Substitutions in a minibinder against a Magnetospira response regulator

The target is the receiver region of a putative signal transduction response regulator from Magnetospira sp.

Target sequence: MVLARVLIIDDDFQFCEMIREMIVSVGHETVVAHSGGEAMDRIEAQCFDLVVADIVMPGGNGAMVVRRLKQECPDTKIIVLTGYKAMSRLVERGALEGVDVLFQKPIPMDAFLADVERLIAA

Starting minibinder sequence: SMIMNAVNTLINILIFSDDKDLKEIHAQLVQLKKDMPKMTHEEAQKELDRLPDMIEATLIRLQ

Predicted complex (target, then binder):
């Protein structure tokens, strides 16, 4: 089993804690960011193996976070989470480069964890 | 608002696209954003809910 570092980006504290606990339970380390600015700070400090992000954030800067991540850390895998079908349509059509997997909320947790492990092993 | 955050994020995904289909979608989102201050919450939610179908129809028409 590969130990990985995972960045979780979501402005919902309870949701972040739930995702963090699940990822830690399978043996990975996590860092949490609750804003685009905090996410940018984390990305500038290091490259993560996986980023799990809800990109709908105050100020609308979630797309910029993903673009900066791919510029600075091109090997990092990216899971996008969203509650919005319009977001799912655009990301599925390739409007945001570098997204490896998208899940529409509510998240099917078994499938989510399977994709976390698959992307970390790749 | 959560609706405005979603609209702004969609706009920012598309802002650098050279794709003609995506530029049309971007223009419609910019117009929605301009119109939202005149809308009730229910009206804005209805427009957000229509976006998936608008996006799909635009992409199919311009294939």
């Amino acid at each position: 089993m590969v130990l990985a570092r995972v960045l979780i980006i979501d402005d919902d504290f309870q949701f972040c804690e739930m995702i963090r606990e699940m990822i830690v339970s399978v043996g990975h380390e996590t860092v949490v960011a609750h804003s685009g600015g905090e996410a940018m700070d984390r990305i500038e400090a290091q490259c993560f193996d996986l980023v799990v992000a809800d990109i709908v954030m105050p100020g609308g800067n979630g797309a910029m976070v993903v673009r900066r991540l791919k510029q600075e850390c091109p090997d990092t895998k990216i899971i996008v989470l969203t509650g919005y079908k319009a977001m799912s349509r655009l990301v599925e059509r390739g409007a945001l480069e570098g997204v490896d997997v998208l899940f529409q909320k509510p998240i099917p947790m078994d499938a989510f964890l399977a994709d976390v492990e698959r992307l970390i092993a790749a | 608002s959560m609706i405005m955050n979603a609209v702004n994020t969609l706009i920012n995904i598309l802002i650098f696209s050279d794709d003609k289909d995506l530029k049309e979608i971007h223009a419609q989102l910019v117009q929605l954003k301009k119109d939202m201050p005149k809308m009730t919450h229910e009206e804005a939610q209805k427009e957000l809910d229509r976006l998936p179908d608008m996006i799909e129809a635009t992409l199919i028409r311009l294939q």

All structures and changes in binding described here are computed predictions, and none has been tested in the laboratory.

1. With N5W and N12D, both in the binder's first helix, predicted binding is much stronger than for the starting design. Asn5 touches only target Met57, whereas Trp5 spreads along the loop from Met57 to Gly60, where glycines may leave room for a flat ring. Asp12 keeps the backbone hydrogen bond to target Arg67 but loses the one Asn12 makes to the Gly60 backbone. The wider coverage plausibly helps, although neither substitution is isolated. This variant becomes the current lead.

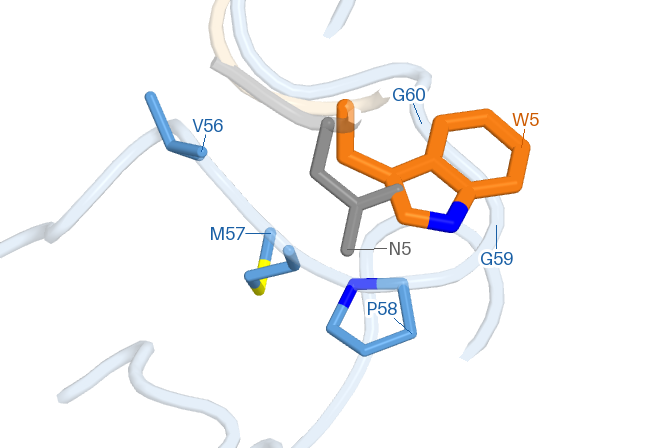
N5W beside target Val56 to Gly60, with the old side chain in gray, the new one in orange and target residues in blue. Only one of the repeated predictions is pictured each time, with dashes for its possible hydrogen bonds; a bond that most other predictions lack is treated as absent in the text.

2. The variant N8S, in the first helix, is predicted to bind better than the current lead. Neither Asn8 nor the smaller Ser8 makes lasting contact with the target, so the contacts do not explain the gain. Ser8 is carried forward.

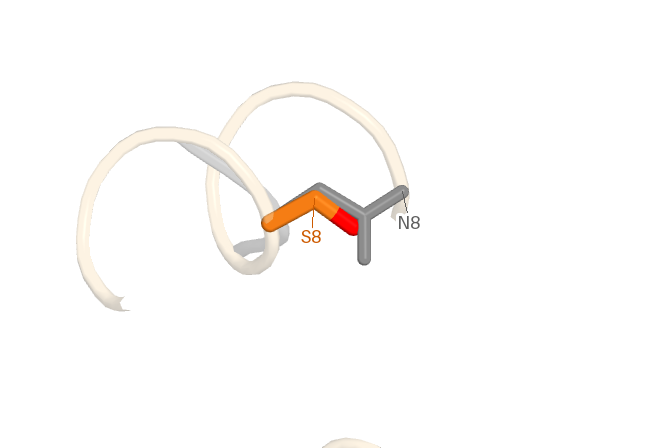
N8S, with no target residue near enough to be drawn.

3. When W5M, I13E and L14W are combined, the binder is far less likely to bind, by the model, and no reliable pose emerges. In the current lead, Trp5 covers the target's Met57 loop, Ile13 rests against target Leu90, Ala95 and Leu96, and Leu14 also meets Leu90. A charge and a bulky ring may be hard to fit against this nonpolar patch, but their effects cannot be separated from the loss of Trp5. The variant is discarded.

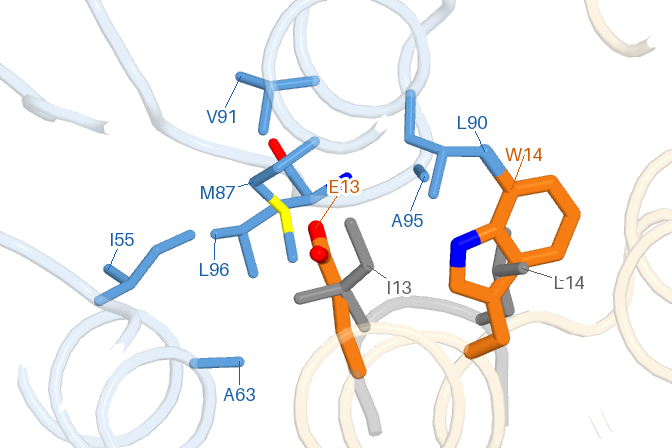
I13E and L14W near target Met87, Leu90, Ala95 and Leu96.

4. With W5D alone, computed binding goes down sharply. Asp5 still reaches target Met57 and Pro58 but not Gly59 or Gly60, and binder Met2 loses its hold on target Val56 and Pro58. In this sequence background, the large ring appears to support the start of the helix against the loop. The current lead keeps Trp5.

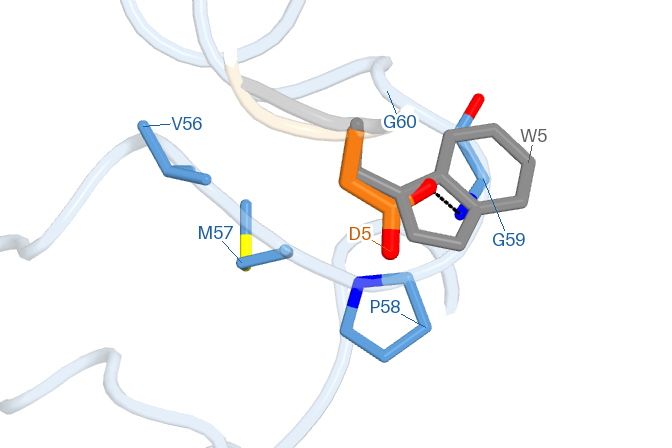
W5D beside target Val56, Met57, Pro58, Gly59 and Gly60.

5. The first-helix substitution L10F leaves predicted binding about the same. Phe10 retains the contacts of Leu10 with target Ala86, Met87 and Leu90 and adds Tyr84. Elsewhere, binder Ile13 gains target Ala63, while binder Thr9 loses Met87 and binder Ile25 loses Leu90. The nonpolar site seems to accept a phenyl ring, with gains and losses roughly cancelling. Leu10 stays.

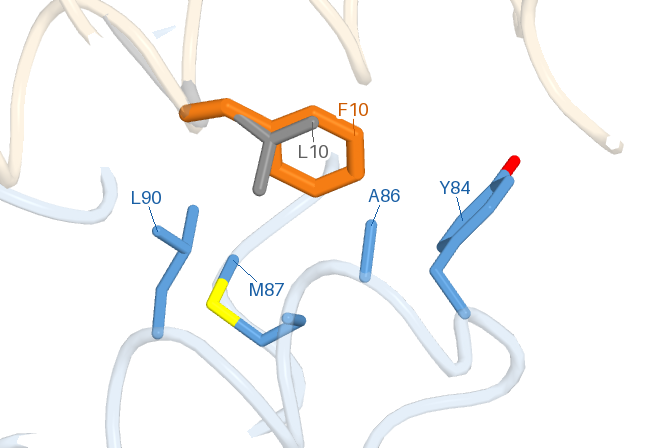
L10F among target Tyr84, Ala86, Met87 and Leu90.

6. For M2F, W5N and I13M together, the modelled interaction gets much weaker. Phe2 keeps target Val56 but loses Pro58, and Asn5 gives up Gly59 and Gly60. Met13 preserves the backbone hydrogen bond to target Arg67 and touches Met87 in place of Leu90 and Ala95, while binder Leu10 leaves Ala86 and Leu90. The reduced loop coverage resembles variant 4, although any of the substitutions could contribute. None is kept.

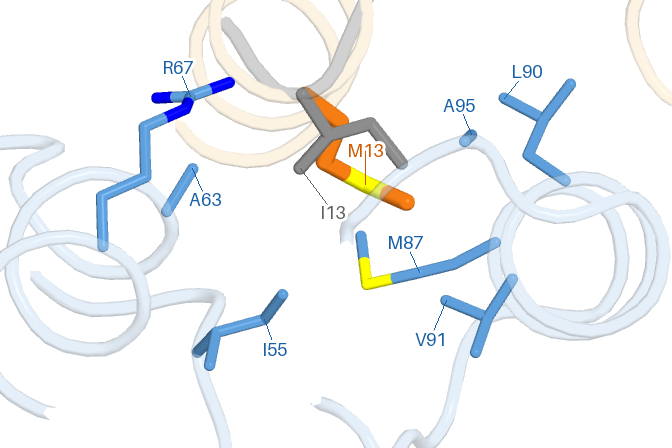
I13M near target Ala63, Arg67, Met87, Leu90 and Ala95.

7. With W5D, D12N and the third-helix substitution P52V, computed binding goes up. The pose shifts, and Asp5 again covers less of the target loop than Trp5. Asn12 recovers the hydrogen bond to the target Gly60 backbone, which its amide can donate and a carboxylate cannot, and also touches Met64. Val52 lies against target Ala86 and Leu90, where Pro52 meets Lys85 and Ala86. Binder Thr9 gains a hydrogen bond to the target Ile55 backbone, and binder Asp53 forms a salt bridge with Arg89.

Since W5D alone is strongly unfavorable in the model, D12N, P52V or both evidently offset it. All three substitutions pass into the current lead.

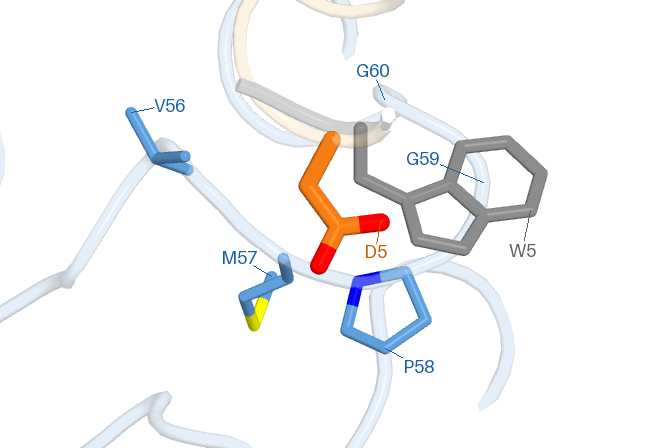
W5D alongside the target loop from Val56 to Gly60.

8. Predicted binding is essentially unchanged by D5S. Asp5 touches target Met57 and Pro58, whereas Ser5 touches Val56 and Met57 and hydrogen bonds to the Met57 backbone. Binder Glu56 loses some contact with target Arg93. In this pose, position 5 appears to need no negative charge, and the added hydrogen bond brings no net benefit. Asp5 is retained.

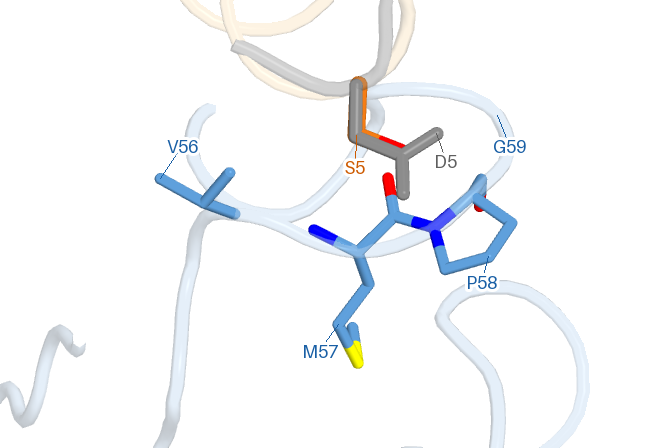
D5S beside target Val56, Met57, Pro58 and Gly59.

9. The combination of S8L, V52L and E56Y is predicted to bind much worse. Leu8 settles against target Gly59, which Ser8 only grazes, and Leu52 exchanges target Leu90 for Tyr84, which binder Met2 and Leu48 no longer touch. Tyr56 still lies against target Arg89 and Arg93 but cannot form the salt bridges that Glu56 makes with them. Lost charge pairing and crowding near Tyr84 are both plausible causes. The current lead stands.

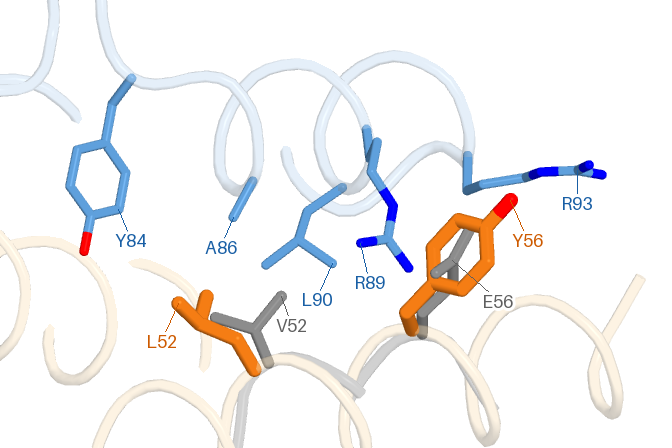
E56Y and V52L near target Tyr84, Ala86, Arg89, Leu90 and Arg93.

10. With M2L, T9V and L59W, predicted binding is far weaker. Leu2 loses the contact of Met2 with target Tyr84 and only brushes Val56. Val9 resembles threonine in shape and touches target Ile55, Gly60 and Met87, but it has no hydroxyl to bond to the Ile55 backbone. In the third helix, Trp59 keeps target Ala95 and loses Arg93. Each substitution removes an interaction, so the cost cannot be assigned to one. All are dropped.

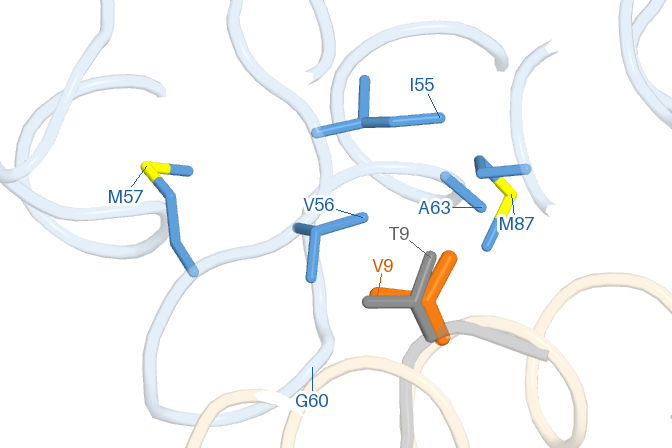
T9V among target Ile55, Val56, Gly60 and Met87.

11. Introducing D49R and L59I into the third helix makes the binder less likely to bind, by the model. Asp49 only skims target Tyr84, and Arg49 finds no stable partner. Ile59 meets target Arg93 and Ala95 just as Leu59 does, while binder Glu56 loses some contact with Arg89. The contacts explain little here, although added positive charge may suit this arginine-bearing face poorly. Neither substitution is adopted.

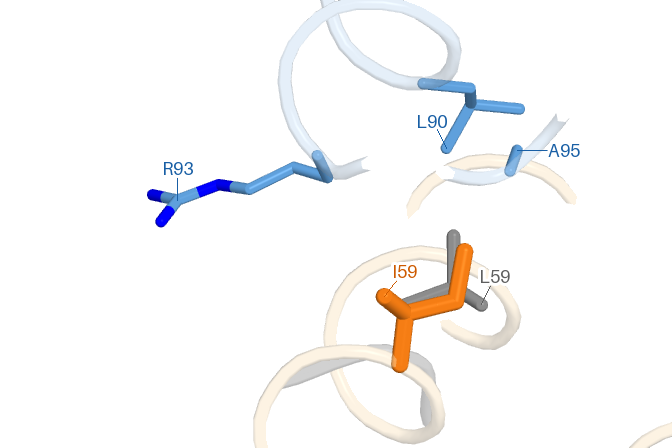
L59I near target Leu90, Arg93 and Ala95.

12. With L10W, Q45M and D53E, computed binding goes down steeply. The binder adopts a different pose, in which Trp10 keeps the contact of Leu10 with target Met87 and hydrogen bonds to the Gly60 backbone. Met45 lacks even the marginal contact of Gln45 with target Tyr84, and Glu53, although still acidic, loses the salt bridge to Arg89. Tryptophan may be too large for a site that earlier accepts phenylalanine, but this is not tested alone. The variant is set aside.

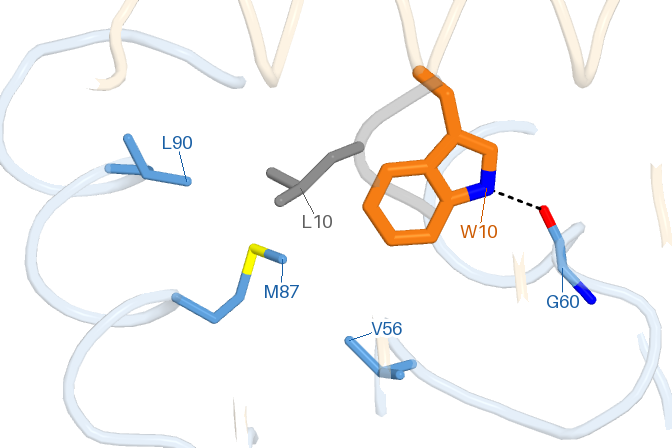
L10W near target Val56, Gly60, Met87 and Leu90.

13. The pair A6R and Q63E makes the binder much less likely to bind, by the model, which cannot place it with confidence. In the current lead, Ala6 sits against target Tyr84, while Gln63, at the end of the binder chain, hardly reaches target Arg93. A long, charged side chain at the more closely packed position 6 is the likelier cause, though this remains an inference. Both original residues stay.

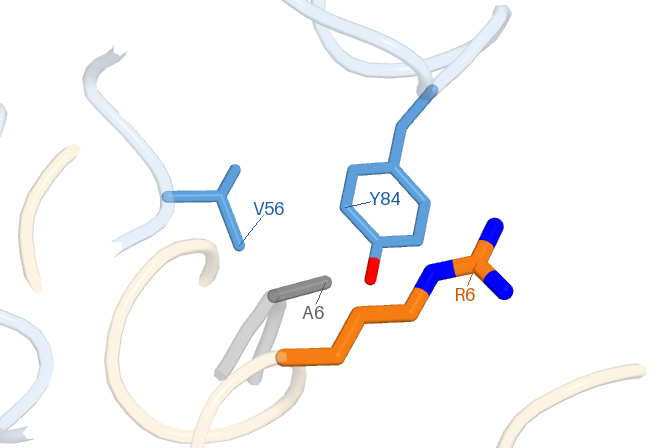
A6R beside target Val56 and Tyr84.

14. With S8D, the modelled interaction is about as strong as before. Ser8 and Asp8 both make only glancing contact with target Gly59 and Gly60. The position seems peripheral enough to tolerate a small acidic side chain without profiting from it. The current lead keeps Ser8.

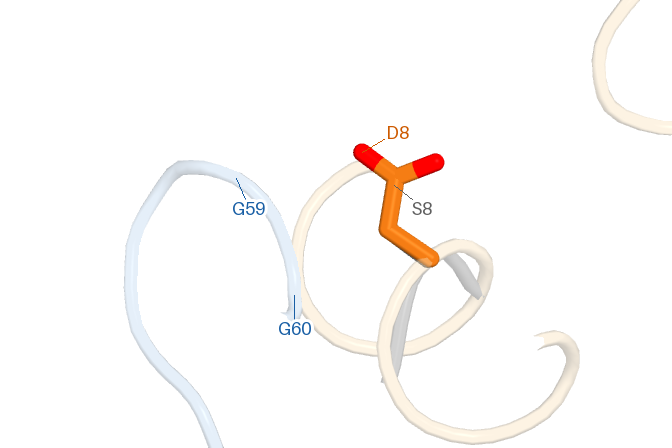
S8D next to target Gly59 and Gly60.

15. A variant carrying D5E, L48F and Q63L is predicted to bind worse. Glu5 touches target Met57 and Pro58 as Asp5 does, and Leu63 loses the faint contact of Gln63 with target Arg93. Phe48, in the third helix, meets target Ala86 instead of Tyr84, and binder Glu56 loses some contact with Arg89. These changes may outweigh gains along the first helix, including a backbone hydrogen bond between binder Met2 and Tyr84. The variant is not kept.

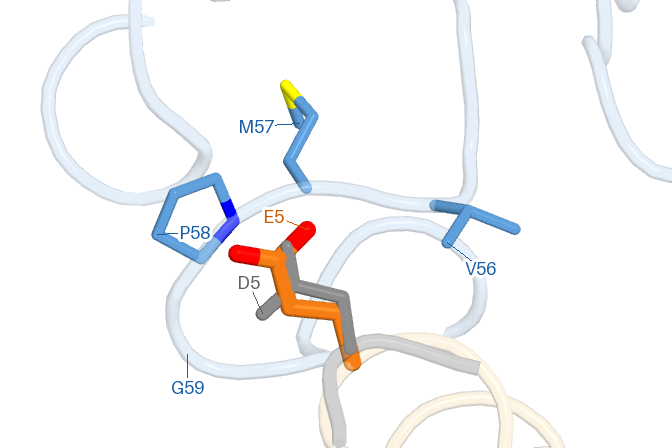
D5E beside target Val56, Met57, Pro58 and Gly59.

16. With D5A, L48E and E56Q, predicted binding is much weaker, and the model yields no dependable pose. Ala5 shortens the side chain facing target Met57 and Pro58, and Glu48 puts a charge where leucine meets target Tyr84. Gln56 removes the charge that pairs with target Arg89 and Arg93. The result agrees with variant 9 in suggesting that Glu56 matters, though neither isolates it. The current lead is unchanged.

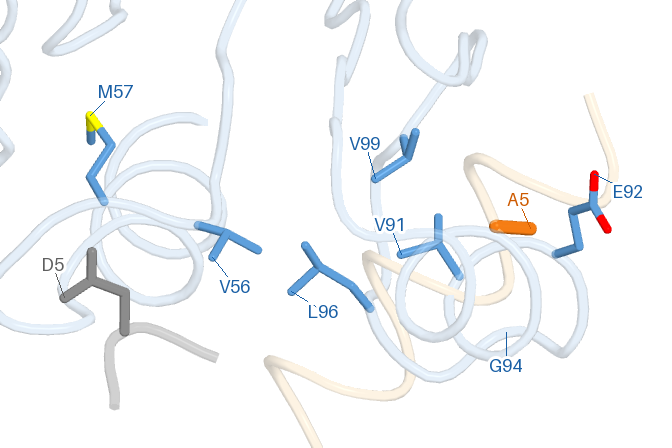
D5A, with the variant laid onto the earlier design's pose, shown with target residues including Val56, Met57, Val91 and Leu96.

17. When A6F, T9I and D53I are made together, the modelled interaction gets weaker. Phe6 extends beyond target Tyr84 to Val56, Ala86 and Met87, and Ile9 also widens its nonpolar contact. However, Ile9 cannot hydrogen bond to the target Ile55 backbone, and Ile53 abandons the salt bridge with Arg89. Binder Leu10, Leu48 and Val52 lose target Met87, Tyr84 and Ala86, respectively, suggesting that the added bulk displaces existing packing. None of the substitutions is carried forward.

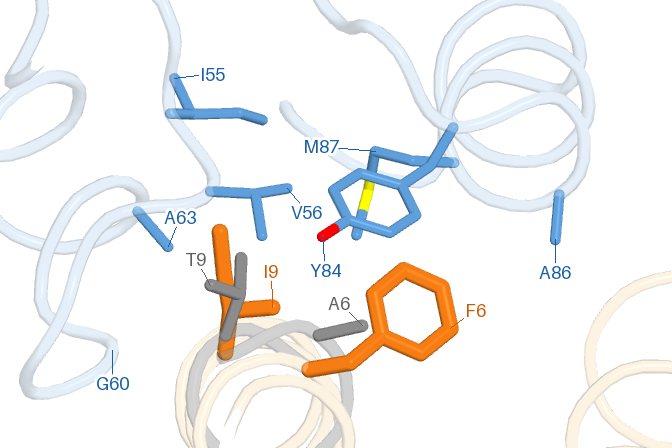
T9I and A6F among target Ile55, Val56, Gly60, Tyr84, Ala86 and Met87.

18. With I13A, computed binding goes down. Ile13 rests against target Ala63 and Ala95 and makes a backbone hydrogen bond to Arg67, whereas Ala13 only grazes these residues and Leu96. Binder Leu10 picks up target Leu90, apparently without compensating. This single substitution suggests that position 13 needs enough nonpolar bulk to fill its site. Ile13 is retained.

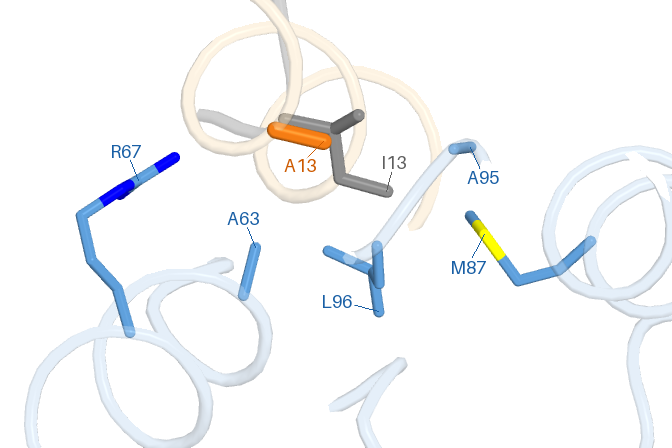
I13A among target Ala63, Arg67, Met87, Ala95 and Leu96.

The best design overall is variant 7, which is predicted to bind much better than the starting design and has a confidently modelled interface. Its net differences from the start are N5D, N8S and P52V.

Final minibinder sequence: SMIMDAVSTLINILIFSDDKDLKEIHAQLVQLKKDMPKMTHEEAQKELDRLVDMIEATLIRLQ

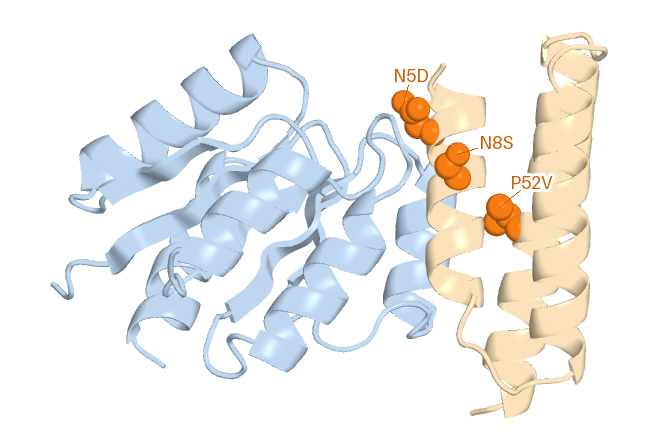
The whole final complex, with the target in pale blue, the binder in pale orange and side chains that differ from the start as orange spheres.

The predictions favor a binder that combines snug nonpolar packing with a few well-placed polar groups. In the first helix, Thr9 and Asn12 supply hydrogen bonds to the backbone of target Ile55 and Gly60. Ile13 fills the site between target Ala63 and Ala95, Leu10 covers Met87, and Met2 and Ala6 meet Tyr84. Position 5 depends on context: tryptophan is favored alongside Asp12 and Pro52, while aspartate or serine serves alongside Asn12 and Val52. Serine or aspartate suits position 8.

In the third helix, the predictions favor aliphatic side chains, with Leu48 against target Tyr84, Val52 and Ile55 against Leu90, and Leu59 against Arg93 and Ala95. Beside them, acidic Asp53 pairs with target Arg89, and Glu56 with both Arg89 and Arg93.

The clearest changes to avoid are shrinking Ile13 and replacing Trp5 with aspartate without accompanying substitutions. Combined substitutions also argue, less directly, against removing the Thr9 hydroxyl, neutralizing positions 53 or 56, placing charges at 6, 13 or 48, and forcing tryptophan into 10, 14 or 59.